The target is a putative CheA signal transduction histidine kinase from Trichlorobacter.

Target sequence, possibly a single domain of the protein: MDKAAVLDQDYLRVNYHQAGFSYLLPEILALFRRQAAIYLQSIEQHLMQANLHELALEAHTLKGAAGSVGAAALAQIAQHLEETVPDSDIAAVTLLVDSLREITDRTDAAITAELARLAAETDDTLDHI

Starting minibinder: MTRKERLIQALREQIAYVDGAAGNGELSKPGDVRHIQENLDRALAKALAATTEAQLDFLFMILPVIIEKTEELRIN

Predicted complex (target, then binder):
Amino acid sequence: MDKAAVLDQDYLRVNYHQAGFSYLLPEILALFRRQAAIYLQSIEQHLMQANLHELALEAHTLKGAAGSVGAAALAQIAQHLEETVPDSDIAAVTLLVDSLREITDRTDAAITAELARLAAETDDTLDHI
Amino acid sequence: MTRKERLIQALREQIAYVDGAAGNGELSKPGDVRHIQENLDRALAKALAATTEAQLDFLFMILPVIIEKTEELRIN
Repeated sequence: MDKAAVLDQDYLRVNYHQAGFSYLLPEILALFRRQAAIYLQSIEQHLMQANLHELALEAHTLKGAAGSVGAAALAQIAQHLEETVPDSDIAAVTLLVDSLREITDRTDAAITAELARLAAETDDTLDHI
Repeated sequence: MTRKERLIQALREQIAYVDGAAGNGELSKPGDVRHIQENLDRALAKALAATTEAQLDFLFMILPVIIEKTEELRIN
């Protein structure tokens, strides 16, 4: 299993660096981590209220956002959530939401590491005269 | 208006806004302004060529970031 996909470095290289959006990448990652936290909170609230239809809508949105930044593990769990809701299995959905929280934490840690790496690269550039 | 048409309109509006603000001396850090202008041009080209919802989703994520970075450069 490819666990390295919590933040897909090849995706970032192709879709940001090679496509000419490297300048935006630190802020895009920062925005996504804020959005992911909001989506997780909303999904957990919907689960507590048994609002599974709304939970699936949020999971669909999270899947798209995660895909756009290369957060493949998050996109995958969001897809599993979206696919499971029609079965109306609260226990299965609860287990997936627990996994979503864990994967969100791992993804957030990976984003923190990537932002630190990008900041170090920027500092080297700014130190030149 | 379609999603693609809304995205293209928003990009053209931000391009005009950035060009106007830069021309009026309202933006600091000329190097960052050039990066924003380049990123807007690339985003518009990609929006015009977009054929999938995933391509549009990506650009809709990019645009708010460009808008926020532009505002960070405003003098006052």

Every structure here is modeled, and every effect on binding is a prediction rather than a measurement.

## Arginine at 69

If we make K69R in the binder, do we lose predicted affinity? Yes, it falls. K69, on helix 3, rests against the target's Y23. Arginine keeps that contact, reaches L24 and forms a salt bridge with E27. Meanwhile the binder's D32 and I36 lose Y23, and its N39 trades L24 for a hydrogen bond to Y23. This rearrangement may cost more than the salt bridge earns. The starting design remains the template, the best so far and the basis for the next mutant.

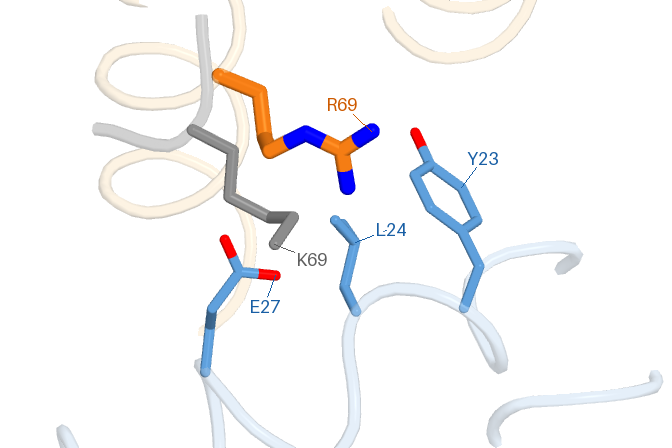
K69R beside the target's Y23, L24 and E27, with the old side chain in gray, the new one in orange and target residues in blue. Each close-up shows one of several predicted models, with close polar atoms joined by dashes; the text follows the consensus of the predictions, so the two can differ.

## Tyrosine at 66

Would dropping I66Y from the panel mean missing a better binder? No, predicted binding declines sharply. In the template, I66 on helix 3 packs against the target's L24, a natural pairing of aliphatic side chains. The mutant has no reliable pose, so we can only suspect that a bulky, polar-tipped ring fits poorly there.

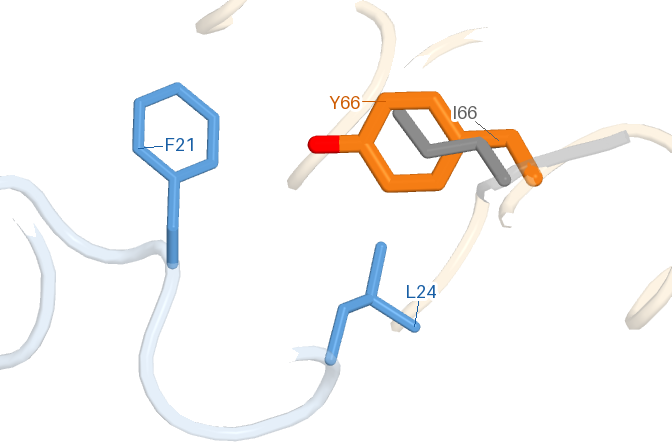
I66Y with the target's F21 and L24.

## Positions 35, 39, 42 and 68

How does predicted affinity change with H35V+N39D+R42L+E68Y? It falls steeply, and we keep the template. On helix 2, H35 normally meets the target's Y23, N39 meets F21 and L24, and R42 meets G20 and F21. E68Y removes a negative charge near the target's E27, but N39D puts one beside hydrophobic residues. With no trustworthy pose, we cannot single out a cause.

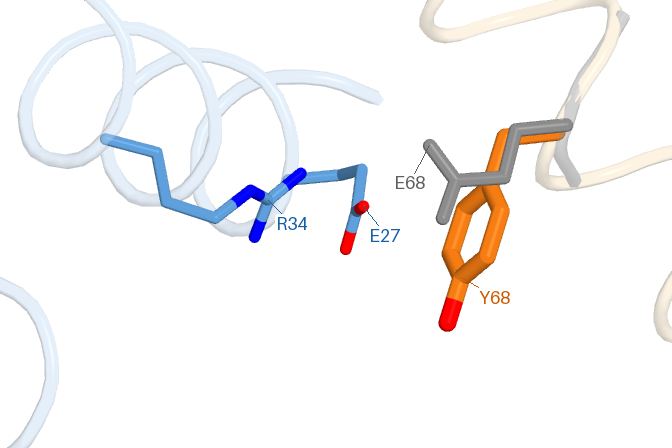
E68Y near the target's E27 and R34, with the mutant laid onto the template's pose.

## Positions 32, 43, 57 and 66

In what direction, if any, would D32L+A43R+D57P+I66S move predicted binding? Far downward. The template's D32, A43 and I66 touch the target's Y23, F21 and L24 respectively, while D57 only grazes S68. The mutant's placement is uncertain. Arginine could crowd F21, proline could disrupt helix 3, and serine offers L24 little greasy surface.

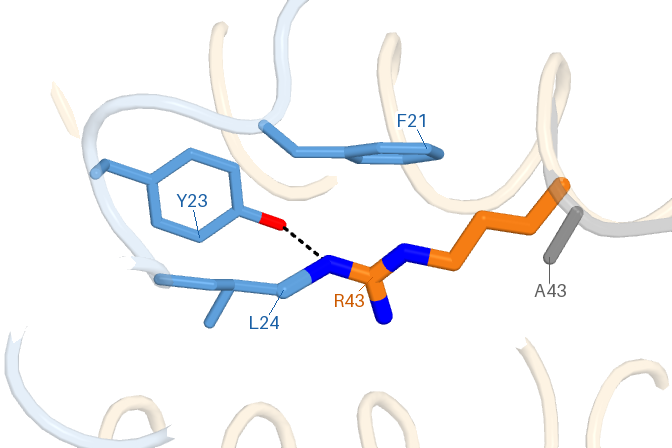
A43R with the target's F21, Y23 and L24.

## Tryptophan at 36

Is the I36W mutant predicted to bind more strongly than the template, or more weakly? Much more weakly. I36 sits on helix 2 against the target's Y23. Tryptophan might in principle stack with that ring, but no convincing complex emerges. It may simply be too large for the space.

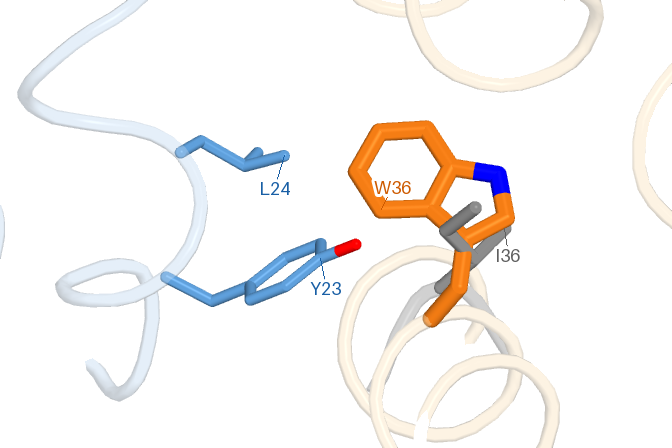
I36W near the target's Y23 and L24, overlaid on the template's pose.

## Glutamate at 69

If we make K69E, do we lose predicted affinity? Yes, a great deal. The lysine that lies on the target's Y23 becomes an acid in the neighborhood of its E27, which already has the binder's E68 close by. Charge repulsion is a reasonable guess, though the mutant cannot be placed with confidence.

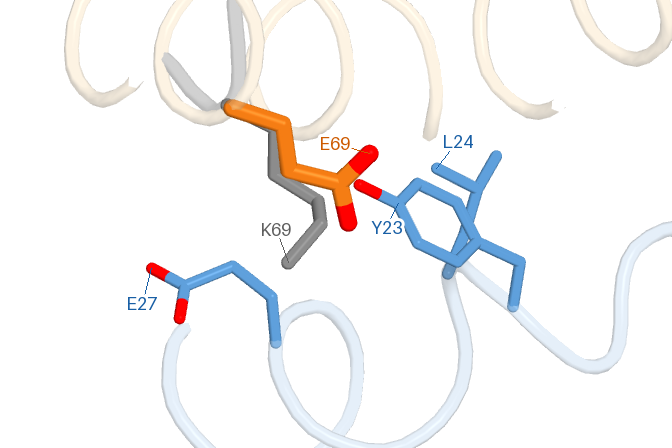
K69E near the target's Y23, L24 and E27, overlaid on the template's pose.

## Isoleucine at 42

Would skipping R42I mean missing a better binder? Yes, it is predicted to bind better, and it becomes the template. Both arginine and isoleucine pack against the target's G20 and F21, so the contacts alone don't explain the gain. A compact hydrophobic side chain may suit this uncharged patch, at least in the present design.

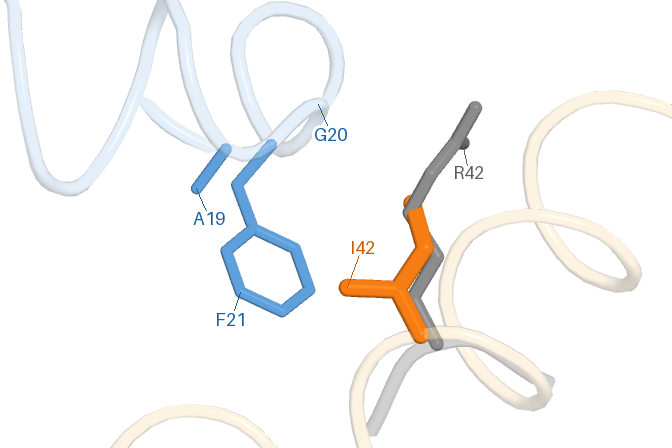
R42I with the target's A19, G20 and F21.

## Alanine at 65

What does V65A do to predicted affinity? It lowers it sharply. At this helix 3 position, alanine still touches the target's E27 and I28, as valine does. The binder even adds contacts, from F58 to the target's A19, I62 to F21 and E68 to E27. Alanine probably fills the space less well, since touching the same neighbors need not mean packing as tightly.

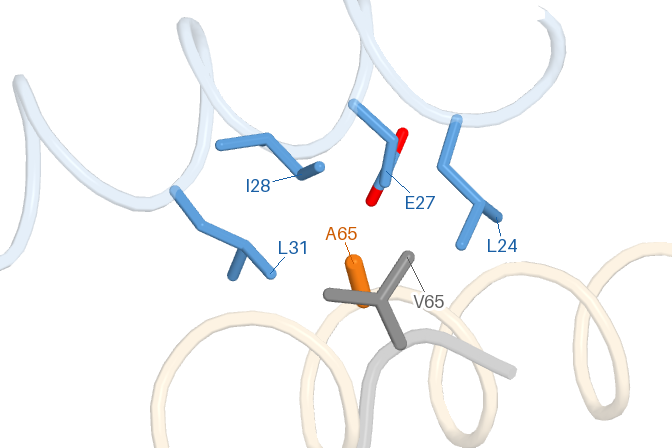
V65A with the target's L24, E27, I28 and L31.

## Glutamate at 32

Which way, if at all, does D32E move predicted binding? Downward, so the template stands. D32 on helix 2 leans on the target's Y23, and the longer glutamate keeps that contact while adding a hydrogen bond to it. That looks favorable, and the contacts leave the loss unexplained.

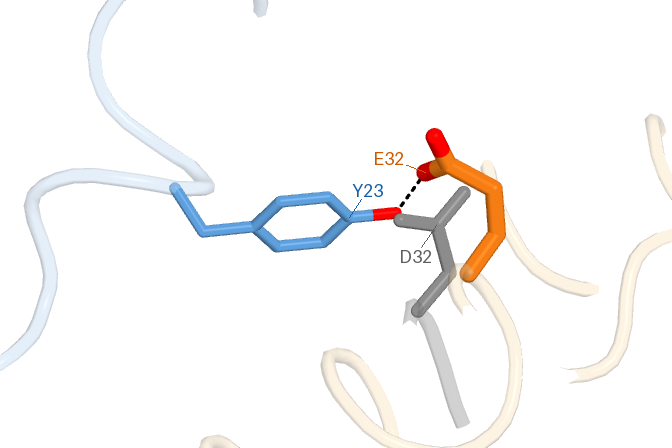
D32E with the target's Y23.

## Positions 32, 35, 46 and 58

Is D32E+H35M+K46Q+F58R a stronger or a weaker binder in the models? A stronger one, and all four mutations carry forward. E32 again hydrogen-bonds to the target's Y23, while M35 and Q46 keep their predecessors' contacts with Y23 and F21. On helix 3, F58 packs against the target's Y16, F21 and S68. Arginine gives up F21 but adds N15 and a hydrogen bond to Y11.

Nearby, the binder's M61 shifts from the target's I28 and V69 to L31 and Q35, and its I62 trades L24 for Y16. Arginine's long stem and polar tip seem suited to this partly aromatic, partly polar patch, but no single mutation can take the credit. D32E alone, remember, is unfavorable.

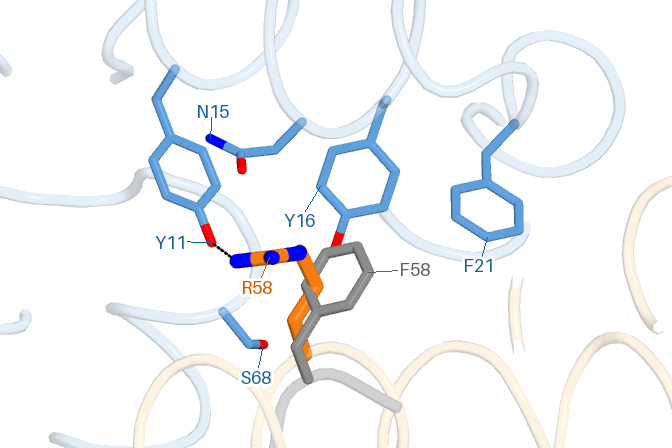
F58R with the target's Y11, N15, Y16, F21 and S68.

## Arginine at 42

If we revert with I42R, do we lose predicted affinity? No, it stays about the same, and the template keeps I42. Arginine covers the target's G20 and F21 as before, and the binder's R58 loses touch with S68. Isoleucine's earlier advantage seems to depend on the surrounding sequence.

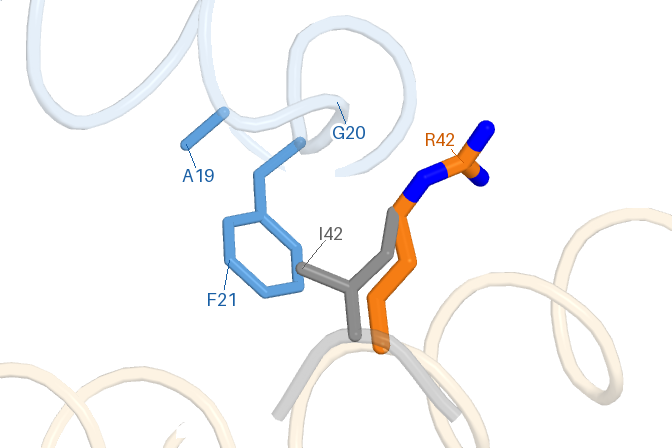
I42R with the target's A19, G20 and F21.

## Positions 32, 35, 42 and 57

Would leaving out E32A+M35Q+I42Y+D57L cost us a better binder? No, predicted binding drops a long way. Alanine cannot make E32's hydrogen bond to the target's Y23, and glutamine is a more polar partner for that ring than M35. Tyrosine adds bulk by the target's G20 and F21, and leucine replaces the aspartate resting on G64. Without a dependable pose, any of these could be responsible.

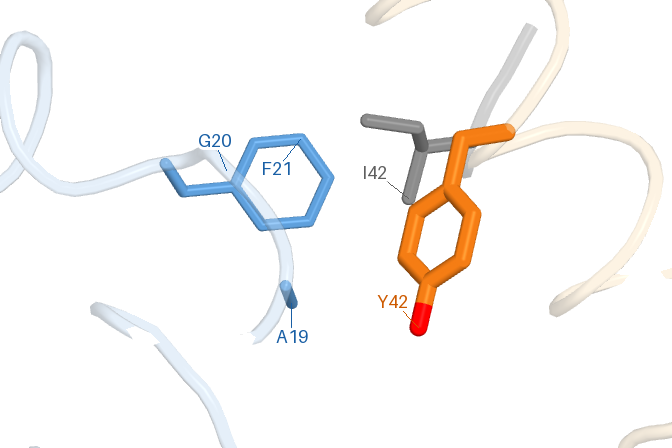
I42Y with the target's A19, G20 and F21.

## Positions 35, 42, 46 and 58

How does predicted affinity respond to M35L+I42V+Q46N+R58M? It falls heavily. L35 still meets the target's Y23, but V42 loses G20, and N46 swaps packing on F21 for a hydrogen bond to the backbone of A19. M58 touches the target's Y16 and A19, giving up N15, S68 and the hydrogen bond to Y11.

Elsewhere, the binder's E32 loses its hydrogen bond to Y23, N39 leaves F21 and L24 for Y23, and M61 regains I28 and V69. The lost hydrogen bonds and thinner coverage of F21 may both matter, though the mutations' effects cannot be separated.

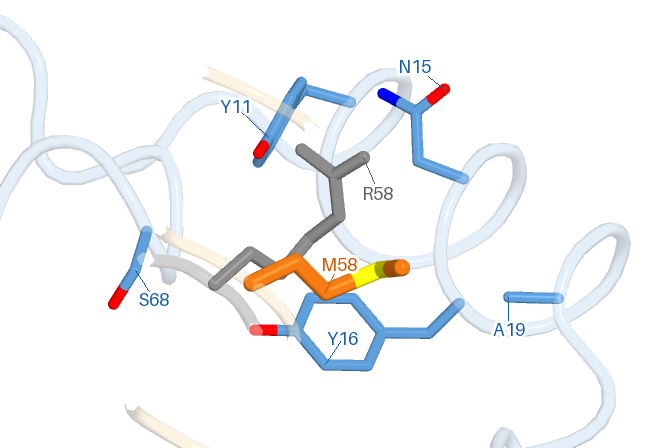
R58M with the target's Y11, N15, Y16, A19 and S68.

## Positions 57, 62, 65 and 69

In which direction would D57E+I62R+V65A+K69F shift predicted binding? Steeply downward, with no credible pose. D57E lengthens the acid beside the target's G64. I62R puts a charge among its Y16, F21 and I28, V65A shrinks the residue facing L24, E27, I28 and L31, and K69F removes a salt bridge the template makes with E27. V65A is already costly alone, but the others may contribute.

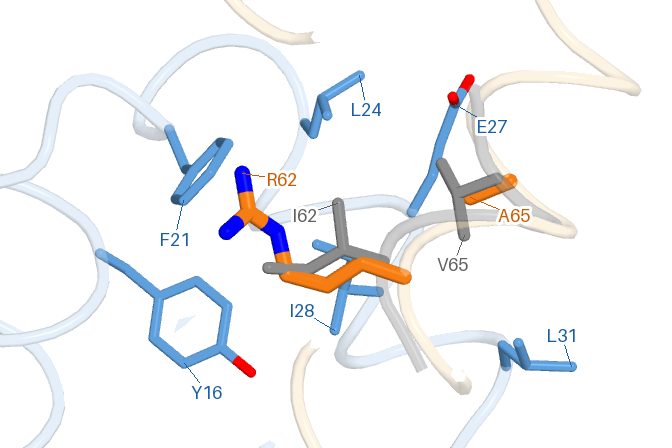
V65A and I62R near the target's Y16, F21, L24, E27, I28 and L31, overlaid on the template's pose.

## Positions 32, 39, 42 and 66

Should we expect E32D+N39D+I42A+I66R to bind more strongly or more weakly? Far more weakly. E32D shortens the side chain that hydrogen-bonds to the target's Y23, and I42A leaves less to cover G20 and F21. N39D and I66R both bring charges to the target's L24. Burying charge there is plausibly expensive, but the mutant's pose is too uncertain to tell.

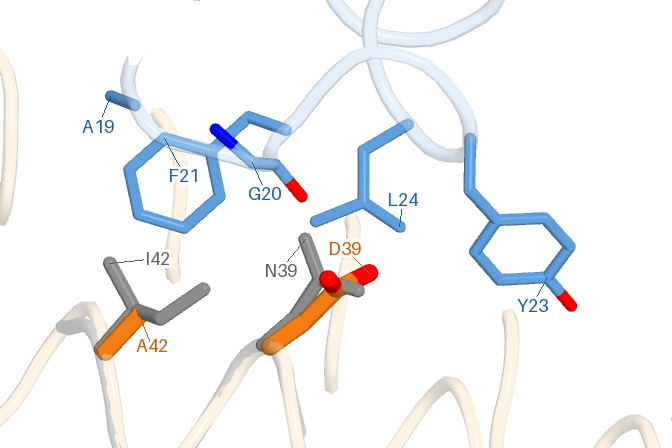
N39D and I42A near the target's A19, G20, F21, Y23 and L24, overlaid on the template's pose.

## Arginine at 64

If we make P64R, do we lose predicted affinity? No, we gain it, and this mutant becomes the template. Proline and arginine both pack against the target's L31. Around them, the binder's E68 gains a salt bridge with R34, its M61 moves from L31 and Q35 to I28 and S68, and its I62 loses I28. Proline lacks the backbone NH that helices use for hydrogen bonding, so replacing it may let helix 3 settle more favorably.

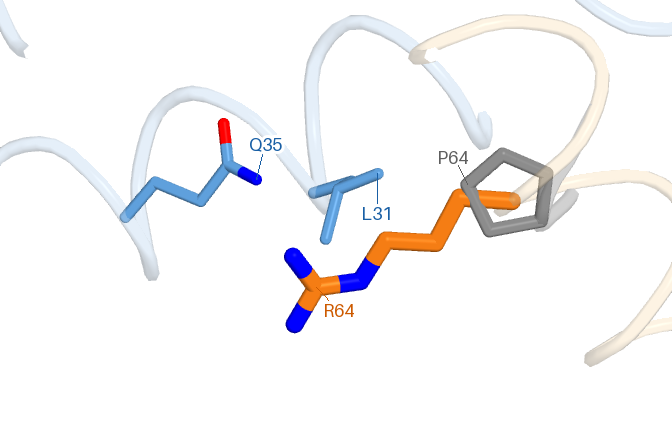
P64R with the target's L31 and Q35.

## Valine at 36

Would passing over I36V mean missing a better binder? No, it is predicted to bind about the same, and I36 stays. In this template isoleucine only brushes the target's Y23, as does valine, while the binder's V65 picks up L24 in the mutant. Trimming so marginal a contact seems to cost little, unlike enlarging the side chain to tryptophan earlier.

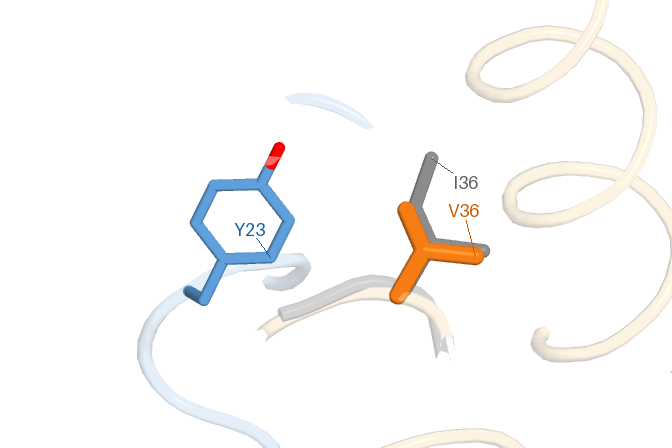
I36V with the target's Y23.

## What the target asks of a binder

The best design overall carries D32E+H35M+R42I+K46Q+F58R+P64R. It is predicted to bind far better than the starting design, with a confidently modeled interface.

Its sequence: MTRKERLIQALREQIAYVDGAAGNGELSKPGEVRMIQENLDIALAQALAATTEAQLDRLFMILRVIIEKTEELRIN

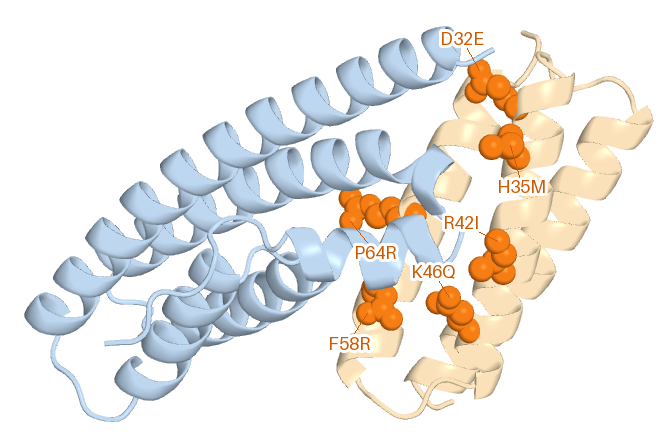
The final complex, with the target in pale blue, the binder in pale orange and side chains that differ from the start as orange spheres.

The predictions favor a hydrophobic center on helix 3. The binder's M61, I62, V65 and I66 together cover the target's Y16, F21, L24, I28 and L31, and single mutations support valine over alanine at 65 and isoleucine over tyrosine at 66. Helix 2 covers the target's Y23 with E32 and M35, and its F21 with N39, I42, A43 and Q46. Isoleucine or arginine can serve at 42, and isoleucine or valine at 36.

Around that center, the models favor long polar side chains. The binder's R58 hydrogen-bonds to the target's Y11, N15 and S68, although it enters only as part of a group. Its E68 pairs with the target's R34, and its K69 with E27. Lysine fares better than arginine or glutamate at 69, and arginine better than proline at 64.

The predictions argue against large rings at 36 and 66, a smaller residue at 65 and an acid at 69. Less certainly, since the evidence comes from combined mutations, they also discourage new charges at 39, 62 and 66, where the binder faces the target's hydrophobic patch.